How does a protein grip a surface that is both oily and charged? At this site on a DUF4364 family protein from Eubacteriales, aromatic rings lie close to acidic side chains, and a partner has to accommodate both. Our binder was a nanobody, with three variable loops, CDR1 to CDR3. All structures and binding outcomes here were computed, and none was measured.

The target sequence: MARYGFIKTKEDVKFLILYSMCYLPDPATFEIMLDVCTWCDDGFTWFDFKEAFDELVATGHITVADPCADTTYQISEKGREALAAFENRLPYTVREAAQRSALRVVRQAHRDAVISTHSEAVQENDYLVRMGIDEVFALEMHAANAEQASLLEKTFRAHAEEIYQTLLHAMTRDYETKE

The starting nanobody: EVQLQASGGGLVQAGGSLRLSCAASGRTFSPIVMAWFRQAPGKEREFVTAILWRNGRTSYTDSVKGRFTISRDNAKNTVYLEMNSLKPEDTAVYYCATFAEERDENGYPTPPETYWGQGTQVTVSS

Predicted structure:
């Protein structure tokens, strides 16, 4: 974390937002943009970011992308023109960090999108936990309580690929014993 | 509707400590940020600290860095504010807030809004 962050003004935060959006392949939620930008530099707070973000929306530099789905935002043509006029005012190190941060978030979003977990209480002391990797496998387990269900979901989301490999190995190994 | 319940305020001597908590309730909202603000008599409400729900990153206003710590319990939708080395200048009503999405009647998220809790008084005496 840099001692003096290079992002010092609300206008700097606005350009960071616009620049970062150009490195995301899809429209992004407020939360995603906050994650991307705060990872780049520690010179501004959530409050500074929210003010800058809201102003960009109000002035039409970013716009809502799909009103029928999760609220996502994308840079407008007006935003691209503003960025082009001032892009070189962002320090090179901030621009490089923004590109790396956007890539980091894209990789995480892909992983999150293909891994699913869900649990529900069937009755007292009986939880049904559903977990899976899209196009690969799904599993269903019962848990004795909410804490166990939560642990299963969290562990699966963190280690889904390893768990799959372990299951695959267990299901394909030789169980035959000579009589 | 989103409801925030803050607690843990009180009177403490300078140099002392307090722990505030704020529990959020409401089955149809998704927090993006949970934050603490404060308002001293005759002053505007000011940002103190926040925690980003997605990744747990924290931020602090300069006057509280090193003295205050925000933490969370995701399972309970609760945040805590550990306040140490308190000064008379920290005297204020402390408000918790969340920046969150709700689901509309069709199950779609609404644009995020800020929801405010009732304040809790913190008084630091000399």
């Amino acid at each position: 974390m840099a001692r003096y962050g290079f992002i010092k003004t609300k206008e700097d935060v606005k350009f960071l937002i616009l620049y970062s959006m150009c490195y995301l392949p899809d429209p992004a939620t407020f939360e995603i943009m906050l994650d991307v930008c705060t990872w780049c530099d520690d010179g501004f707070t959530w409050f500074d970011f929210k003010e800058a973000f809201d102003e960009l929306v109000a002035t039409g530099h970013i716009t809502v992308a799909d009103p029928c789905a999760d609220t996502t935002y994308q840079i407008s043509e007006k935003g691209r023109e503003a960025l082009a006029a001032f892009e070189n005012r962002l320090p090179y190190t901030v621009r490089e960090a923004a590109q790396r941060s956007a890539l980091r978030v894209v990789r995480q979003a892909h992983r999150d999108a293909v891994i699913s977990t869900h649990s529900e209480a069937v009755q007292e002391n009986d939880y049904l936990v559903r977990m899976g990797i899209d196009e690969v496998f799904a599993l269903e387990m019962h848990a004795a309580n909410a804490e166990q269900a939560s642990l299963l979901e969290k562990t699966f989301r963190a280690h889904a690929e390893e768990i799959y490999q372990t299951l695959l190995h267990a299901m394909t190994r030789d169980y035959e014993t000579k009589e | 509707e989103v409801q925030l319940q803050a607690s843990g305020g009180g009177l403490v001597q300078a140099g002392g400590s307090l722990r505030l908590s704020c529990a959020a309730s409401g089955r149809t909202f998704s927090p993006i940020v949970m934050a603490w603000f404060r308002q001293a008599p005759g002053k505007e409400r000011e940002f103190v600290t926040a925690i980003l729900w997605r990744n747990g990153r924290t931020s602090y206003t300069d006057s509280v860095k090193g003295r205050f710590t925000i933490s969370r319990d995701n399972a309970k939708n609760t945040v805590y504010l550990e306040m140490n080395s308190l000064k008379p200048e920290d005297t204020a009503v402390y408000y918790c807030a969340t920046f969150a999405e709700e689901r509309d009647e069709n199950g779609y998220p609404t644009p995020p809004e800020t929801y405010w809790g009732q304040g809790t008084q913190v008084t630091v005496s000399s």

Numbering runs sequentially along each chain, without an antibody numbering scheme. Every replacement was made in the nanobody, on the best design so far, which we will call the baseline.

## Positions 32 and 109

The first variant changed isoleucine 32 to aspartate in CDR1 and proline 109 to alanine in CDR3. Its predicted binding was far weaker than the baseline's. Ile32 had rested against target Glu31, and Pro109 against target Ala69 and Asp70, but now no reliable complex emerged. An aspartate beside a glutamate could be repelled, though we cannot separate the two replacements.

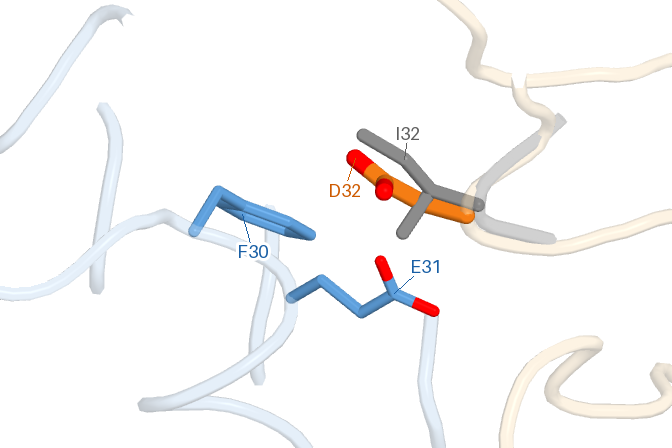
Isoleucine 32 to aspartate, overlaid on the earlier pose near Phe30 and Glu31, with the old side chain gray, the new one orange and target residues blue. The close-ups each come from a single predicted structure, whose polar contacts are dashed; the text counts only contacts that most of the models share.

## Positions 33 and 108

Upon changing valine 33 to arginine in CDR1 and tyrosine 108 to phenylalanine in CDR3, the modelled complex formed far less readily. Val33 had lain against target Trp46, while Tyr108 only grazed target Cys68. The variant had no dependable pose; perhaps a long, charged arginine did not fit in the valine's place.

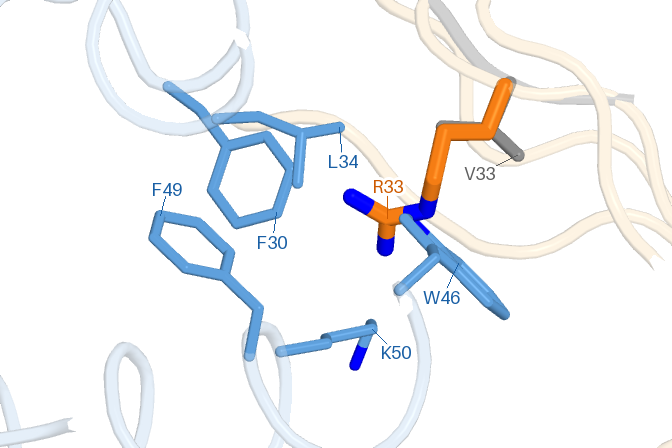
Valine 33 to arginine, overlaid on the earlier pose near target Phe30, Leu34, Trp46, Phe49 and Lys50.

## Position 112

Changing proline 112 to valine in CDR3 brought a large improvement in predicted affinity. The proline had made no lasting contact. Valine nestled against target Phe30 and Lys50, and its backbone hydrogen-bonded to that lysine. Releasing proline's ring constraint may have let the loop settle there. The pose shifted too, bringing binder Ala35 onto target Phe47 and binder Ala50 onto target Trp46. This became the baseline.

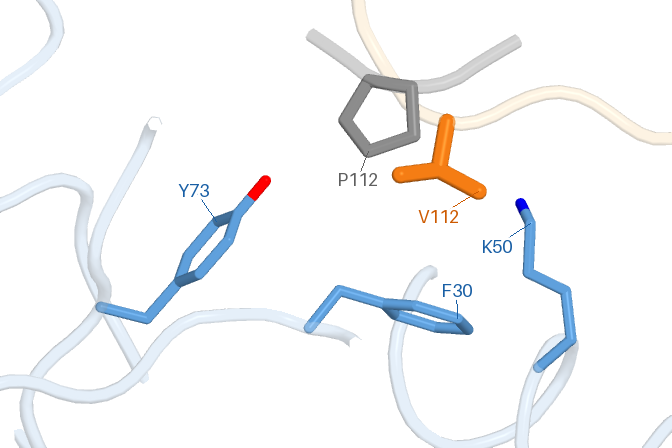
Proline 112 to valine, with target Phe30, Lys50 and Tyr73.

## Positions 54 and 59

With arginine 54 to lysine and serine 59 to proline, both in CDR2, the binder was predicted to hold the target far less avidly. Lys54 still touched target Glu31 and gained a backbone hydrogen bond to it, but the salt bridge moved from Glu31 to target Asp70, which lost its contacts with binder Arg103 and Pro109. Pro59, like the serine, lay against target Trp46. Either the rearranged charges or a strained backbone could have been responsible.

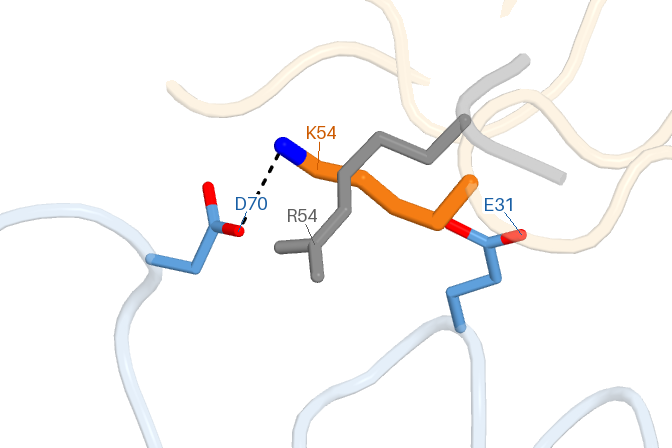
Arginine 54 to lysine, with the old binder overlaid on the new pose beside target Glu31 and Asp70.

## Position 99

There was reason to expect that phenylalanine 99 to tyrosine, in CDR3, made binding weaker. Phe99 had touched target Phe30, Trp46, Phe47 and Lys50, and tyrosine kept all but Trp46. Its added hydroxyl may have been poorly accommodated among these largely nonpolar neighbours.

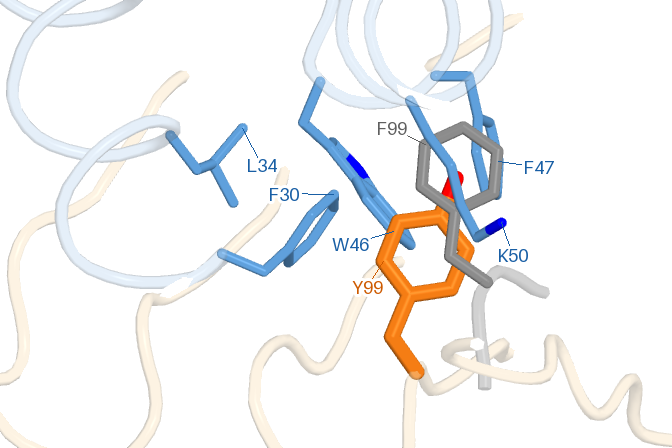
Phenylalanine 99 to tyrosine, with target Phe30, Leu34, Trp46, Phe47 and Lys50.

## Position 99 again

Computed binding for phenylalanine 99 to leucine was stronger than the baseline's. Notice that leucine also gave up target Trp46, so that loss alone could not explain the tyrosine result. It kept the other three partners, and binder Val33 now reached target Phe47. A smaller, wholly nonpolar side chain probably let the surfaces fit more closely. Leu99 was carried forward.

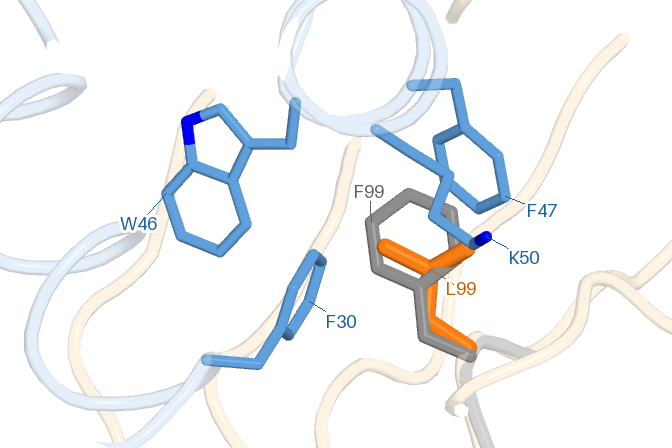
Phenylalanine 99 to leucine, with the old binder overlaid on the new pose beside target Phe30, Trp46, Phe47 and Lys50.

## Position 59

Upon changing serine 59 to isoleucine in CDR2, the complex was predicted to form far less readily. Both residues touched target Trp46, but binder Val33 lost target Phe47, and binder Pro109 lost target Asp70. The branched side chain may have nudged the partners apart.

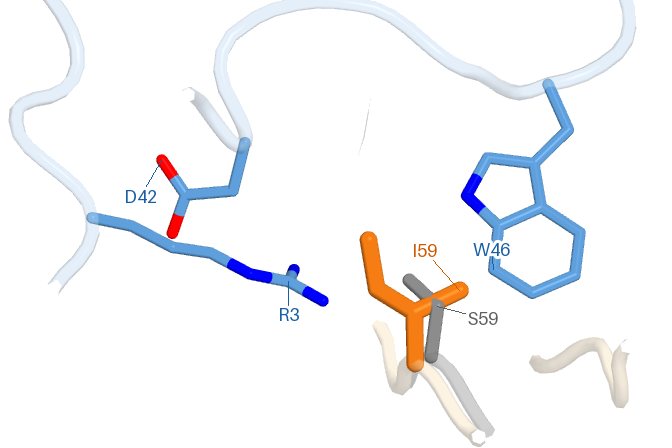
Serine 59 to isoleucine, with target Arg3, Asp42 and Trp46.

## Positions 52 and 109

Changing leucine 52 to arginine in CDR2 and proline 109 to leucine in CDR3 improved predicted affinity. Leu52 had simply leaned on target Asp35 and Trp46. Arginine lay along Leu34 and Trp46, formed a salt bridge with Asp35 and hydrogen-bonded to Thr38, putting both its hydrocarbon stem and its charged tip to use. Binder Asn55 and Arg57 relinquished their bonds to Asp35.

Leu109 kept proline's contact with target Asp70 and added backbone hydrogen bonds to Asp70 and Thr71, plausibly helped by the amide hydrogen that proline lacks. Binder Tyr108 also bonded to the backbone of target Cys68, although binder Glu101 came close to the like-charged target Glu31. Neither replacement was tested alone, and both entered the baseline.

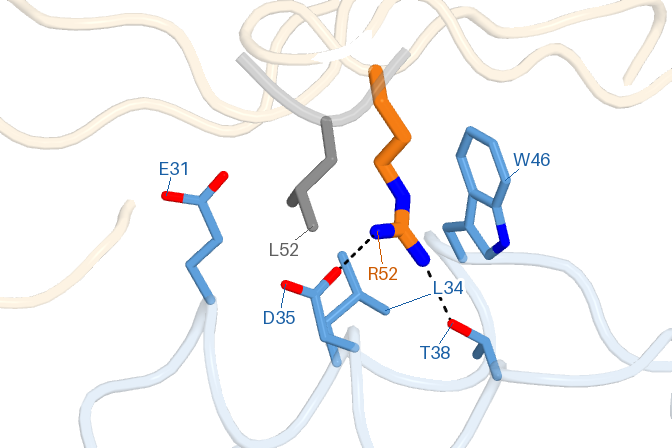
Leucine 52 to arginine, with target Glu31, Leu34, Asp35, Thr38 and Trp46.

## Position 32

With isoleucine 32 to histidine in CDR1, the modelled binder gripped far less avidly. Ile32 had rested on target Glu31, and histidine yielded no trustworthy pose. Despite the acidic neighbour, this position seemed to prefer an aliphatic side chain to a polar ring.

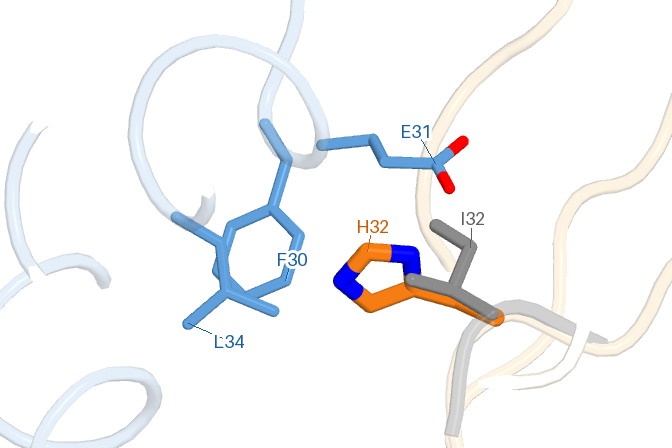
Isoleucine 32 to histidine, overlaid on the earlier pose near target Phe30, Glu31 and Leu34.

## Positions 103 and 114

Arginine 103 to phenylalanine and threonine 114 to serine, both in CDR3, were expected to make binding much weaker. Arg103 had only brushed target Asp70, while Thr114 had sat against target Phe47. Neither new residue held a contact, the pose shifted, and binder Arg52 and Arg57 lost their hydrogen bonds to target Thr38. Threonine's methyl group may have mattered, but the pairing left that unresolved.

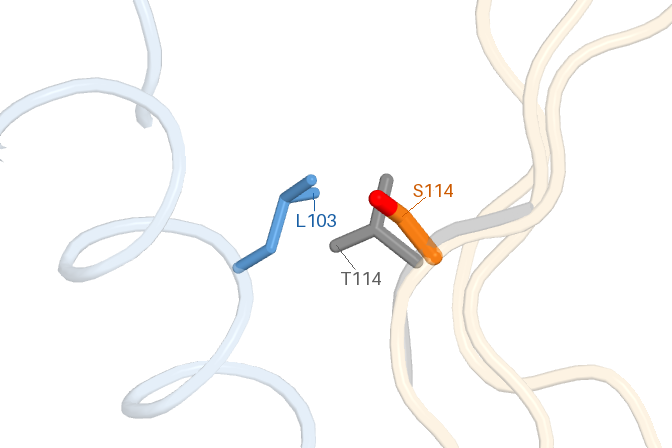
Threonine 114 to serine, with the old binder overlaid on the new pose and target Leu103 shown.

## Position 57

Predicted binding for arginine 57 to leucine, in CDR2, was about level with the baseline's. Leucine preserved the contact with target Trp46 but lost the hydrogen bond to the backbone of target Thr38, suggesting that this bond contributed little on balance. The baseline kept its arginine.

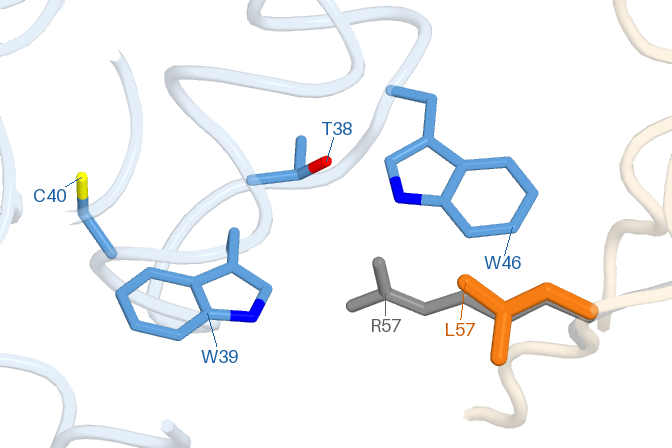
Arginine 57 to leucine, with target Thr38, Trp39, Cys40 and Trp46.

## Positions 32 and 50

Upon changing isoleucine 32 to threonine in CDR1 and alanine 50 to arginine in CDR2, the computed complex formed far less readily. The original residues had touched target Glu31 and Trp46, respectively, and the variant could not be placed with confidence. Added polarity at 32 or added bulk at 50 might each explain this.

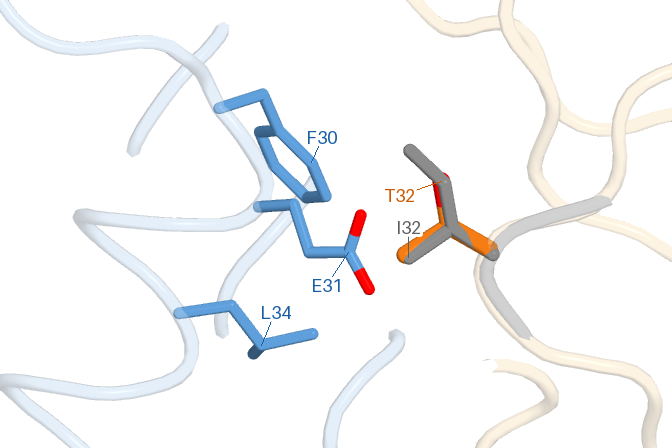
Isoleucine 32 to threonine, overlaid on the earlier pose near target Phe30, Glu31 and Leu34.

## Positions 35 and 109

Changing alanine 35 to leucine in CDR1 and leucine 109 to phenylalanine in CDR3 caused a steep decline in predicted affinity. Ala35 had met target Phe47, and Leu109 had bonded to target Asp70 and Thr71. Both replacements added volume, so crowding was plausible, but there was no credible pose to inspect.

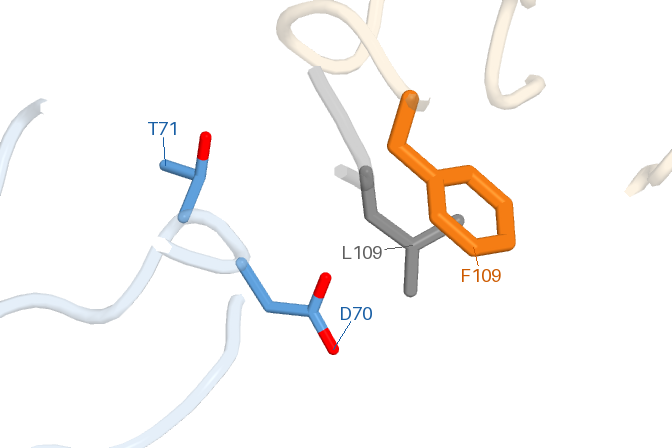
Leucine 109 to phenylalanine, overlaid on the earlier pose near target Asp70 and Thr71.

## Positions 99 and 108

With leucine 99 to tyrosine and tyrosine 108 to phenylalanine, both in CDR3, the binder was expected to attach far less avidly. No reliable pose remained. Leu99 had fitted against target Phe30, Phe47 and Lys50, where tyrosine had already fared poorly. Tyr108 had touched target Cys68 and Ala69, and removing its hydroxyl may also have cost the hydrogen bond to the Cys68 backbone.

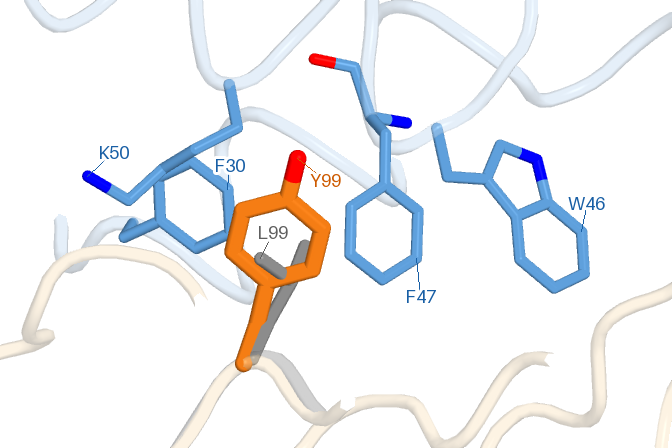
Leucine 99 to tyrosine, overlaid on the earlier pose near target Phe30, Trp46, Phe47 and Lys50.

## Position 50

There was reason to expect that alanine 50 to isoleucine, in CDR2, made binding much weaker. Isoleucine kept alanine's contact with target Trp46 and added target Phe47. Yet binder Ser59 lost Trp46, and binder Arg52 lost its hydrogen bond to target Thr38. The extra bulk apparently displaced its neighbours.

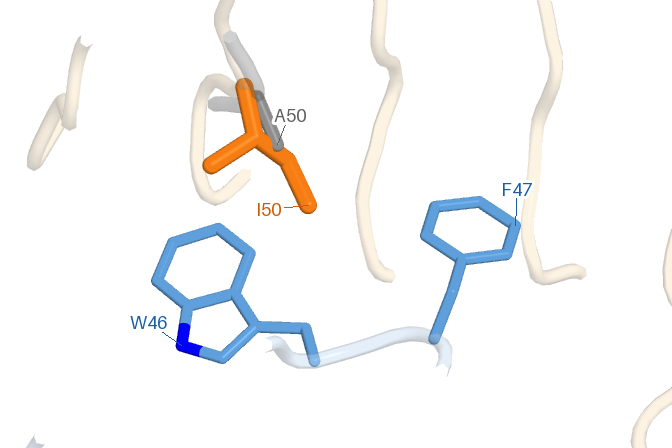
Alanine 50 to isoleucine, with target Trp46 and Phe47.

## What this target wants

The best design combined Arg52, Leu99, Leu109 and Val112. Its interface was modelled with confidence, and its predicted binding far exceeded that of the starting nanobody.

Its sequence: EVQLQASGGGLVQAGGSLRLSCAASGRTFSPIVMAWFRQAPGKEREFVTAIRWRNGRTSYTDSVKGRFTISRDNAKNTVYLEMNSLKPEDTAVYYCATLAEERDENGYLTPVETYWGQGTQVTVSS

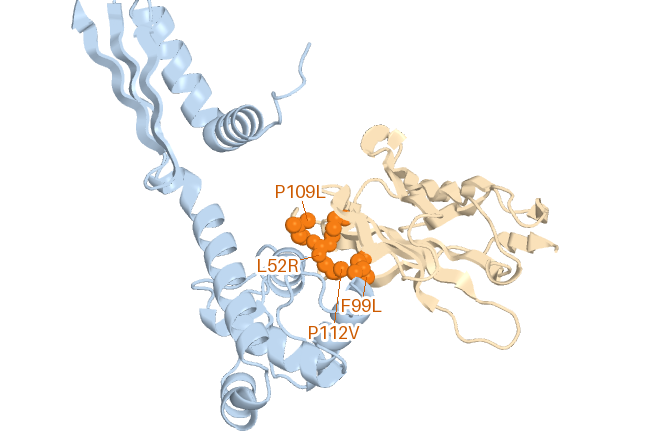
The final complex, with the target pale blue, the binder pale orange and side chains that differ from the start shown as orange spheres.

So, what did the predictions favor? Against the target's aromatic Phe30, Trp46 and Phe47, they favored modest aliphatic side chains, notably binder Leu99 and Val112, with small residues kept at 50 and 59. Binder Val33, Ala35 and Thr114 also lined this patch, though they were changed only in paired variants.

On the acidic side, the preferred design kept Ile32 against target Glu31, with binder Arg54 bridging to Glu31 and Arg52 to Asp35. Position 57 tolerated arginine or leucine. The target loop from Cys68 to Thr71 was held by binder Tyr108 and the backbone of Leu109, which arrived together with Arg52.

The predictions argued against polar residues at 32, tyrosine at 99, added bulk at 50 or 59, and a return to proline at 112. Around the aromatic rings, they favored a close fit over a larger side chain.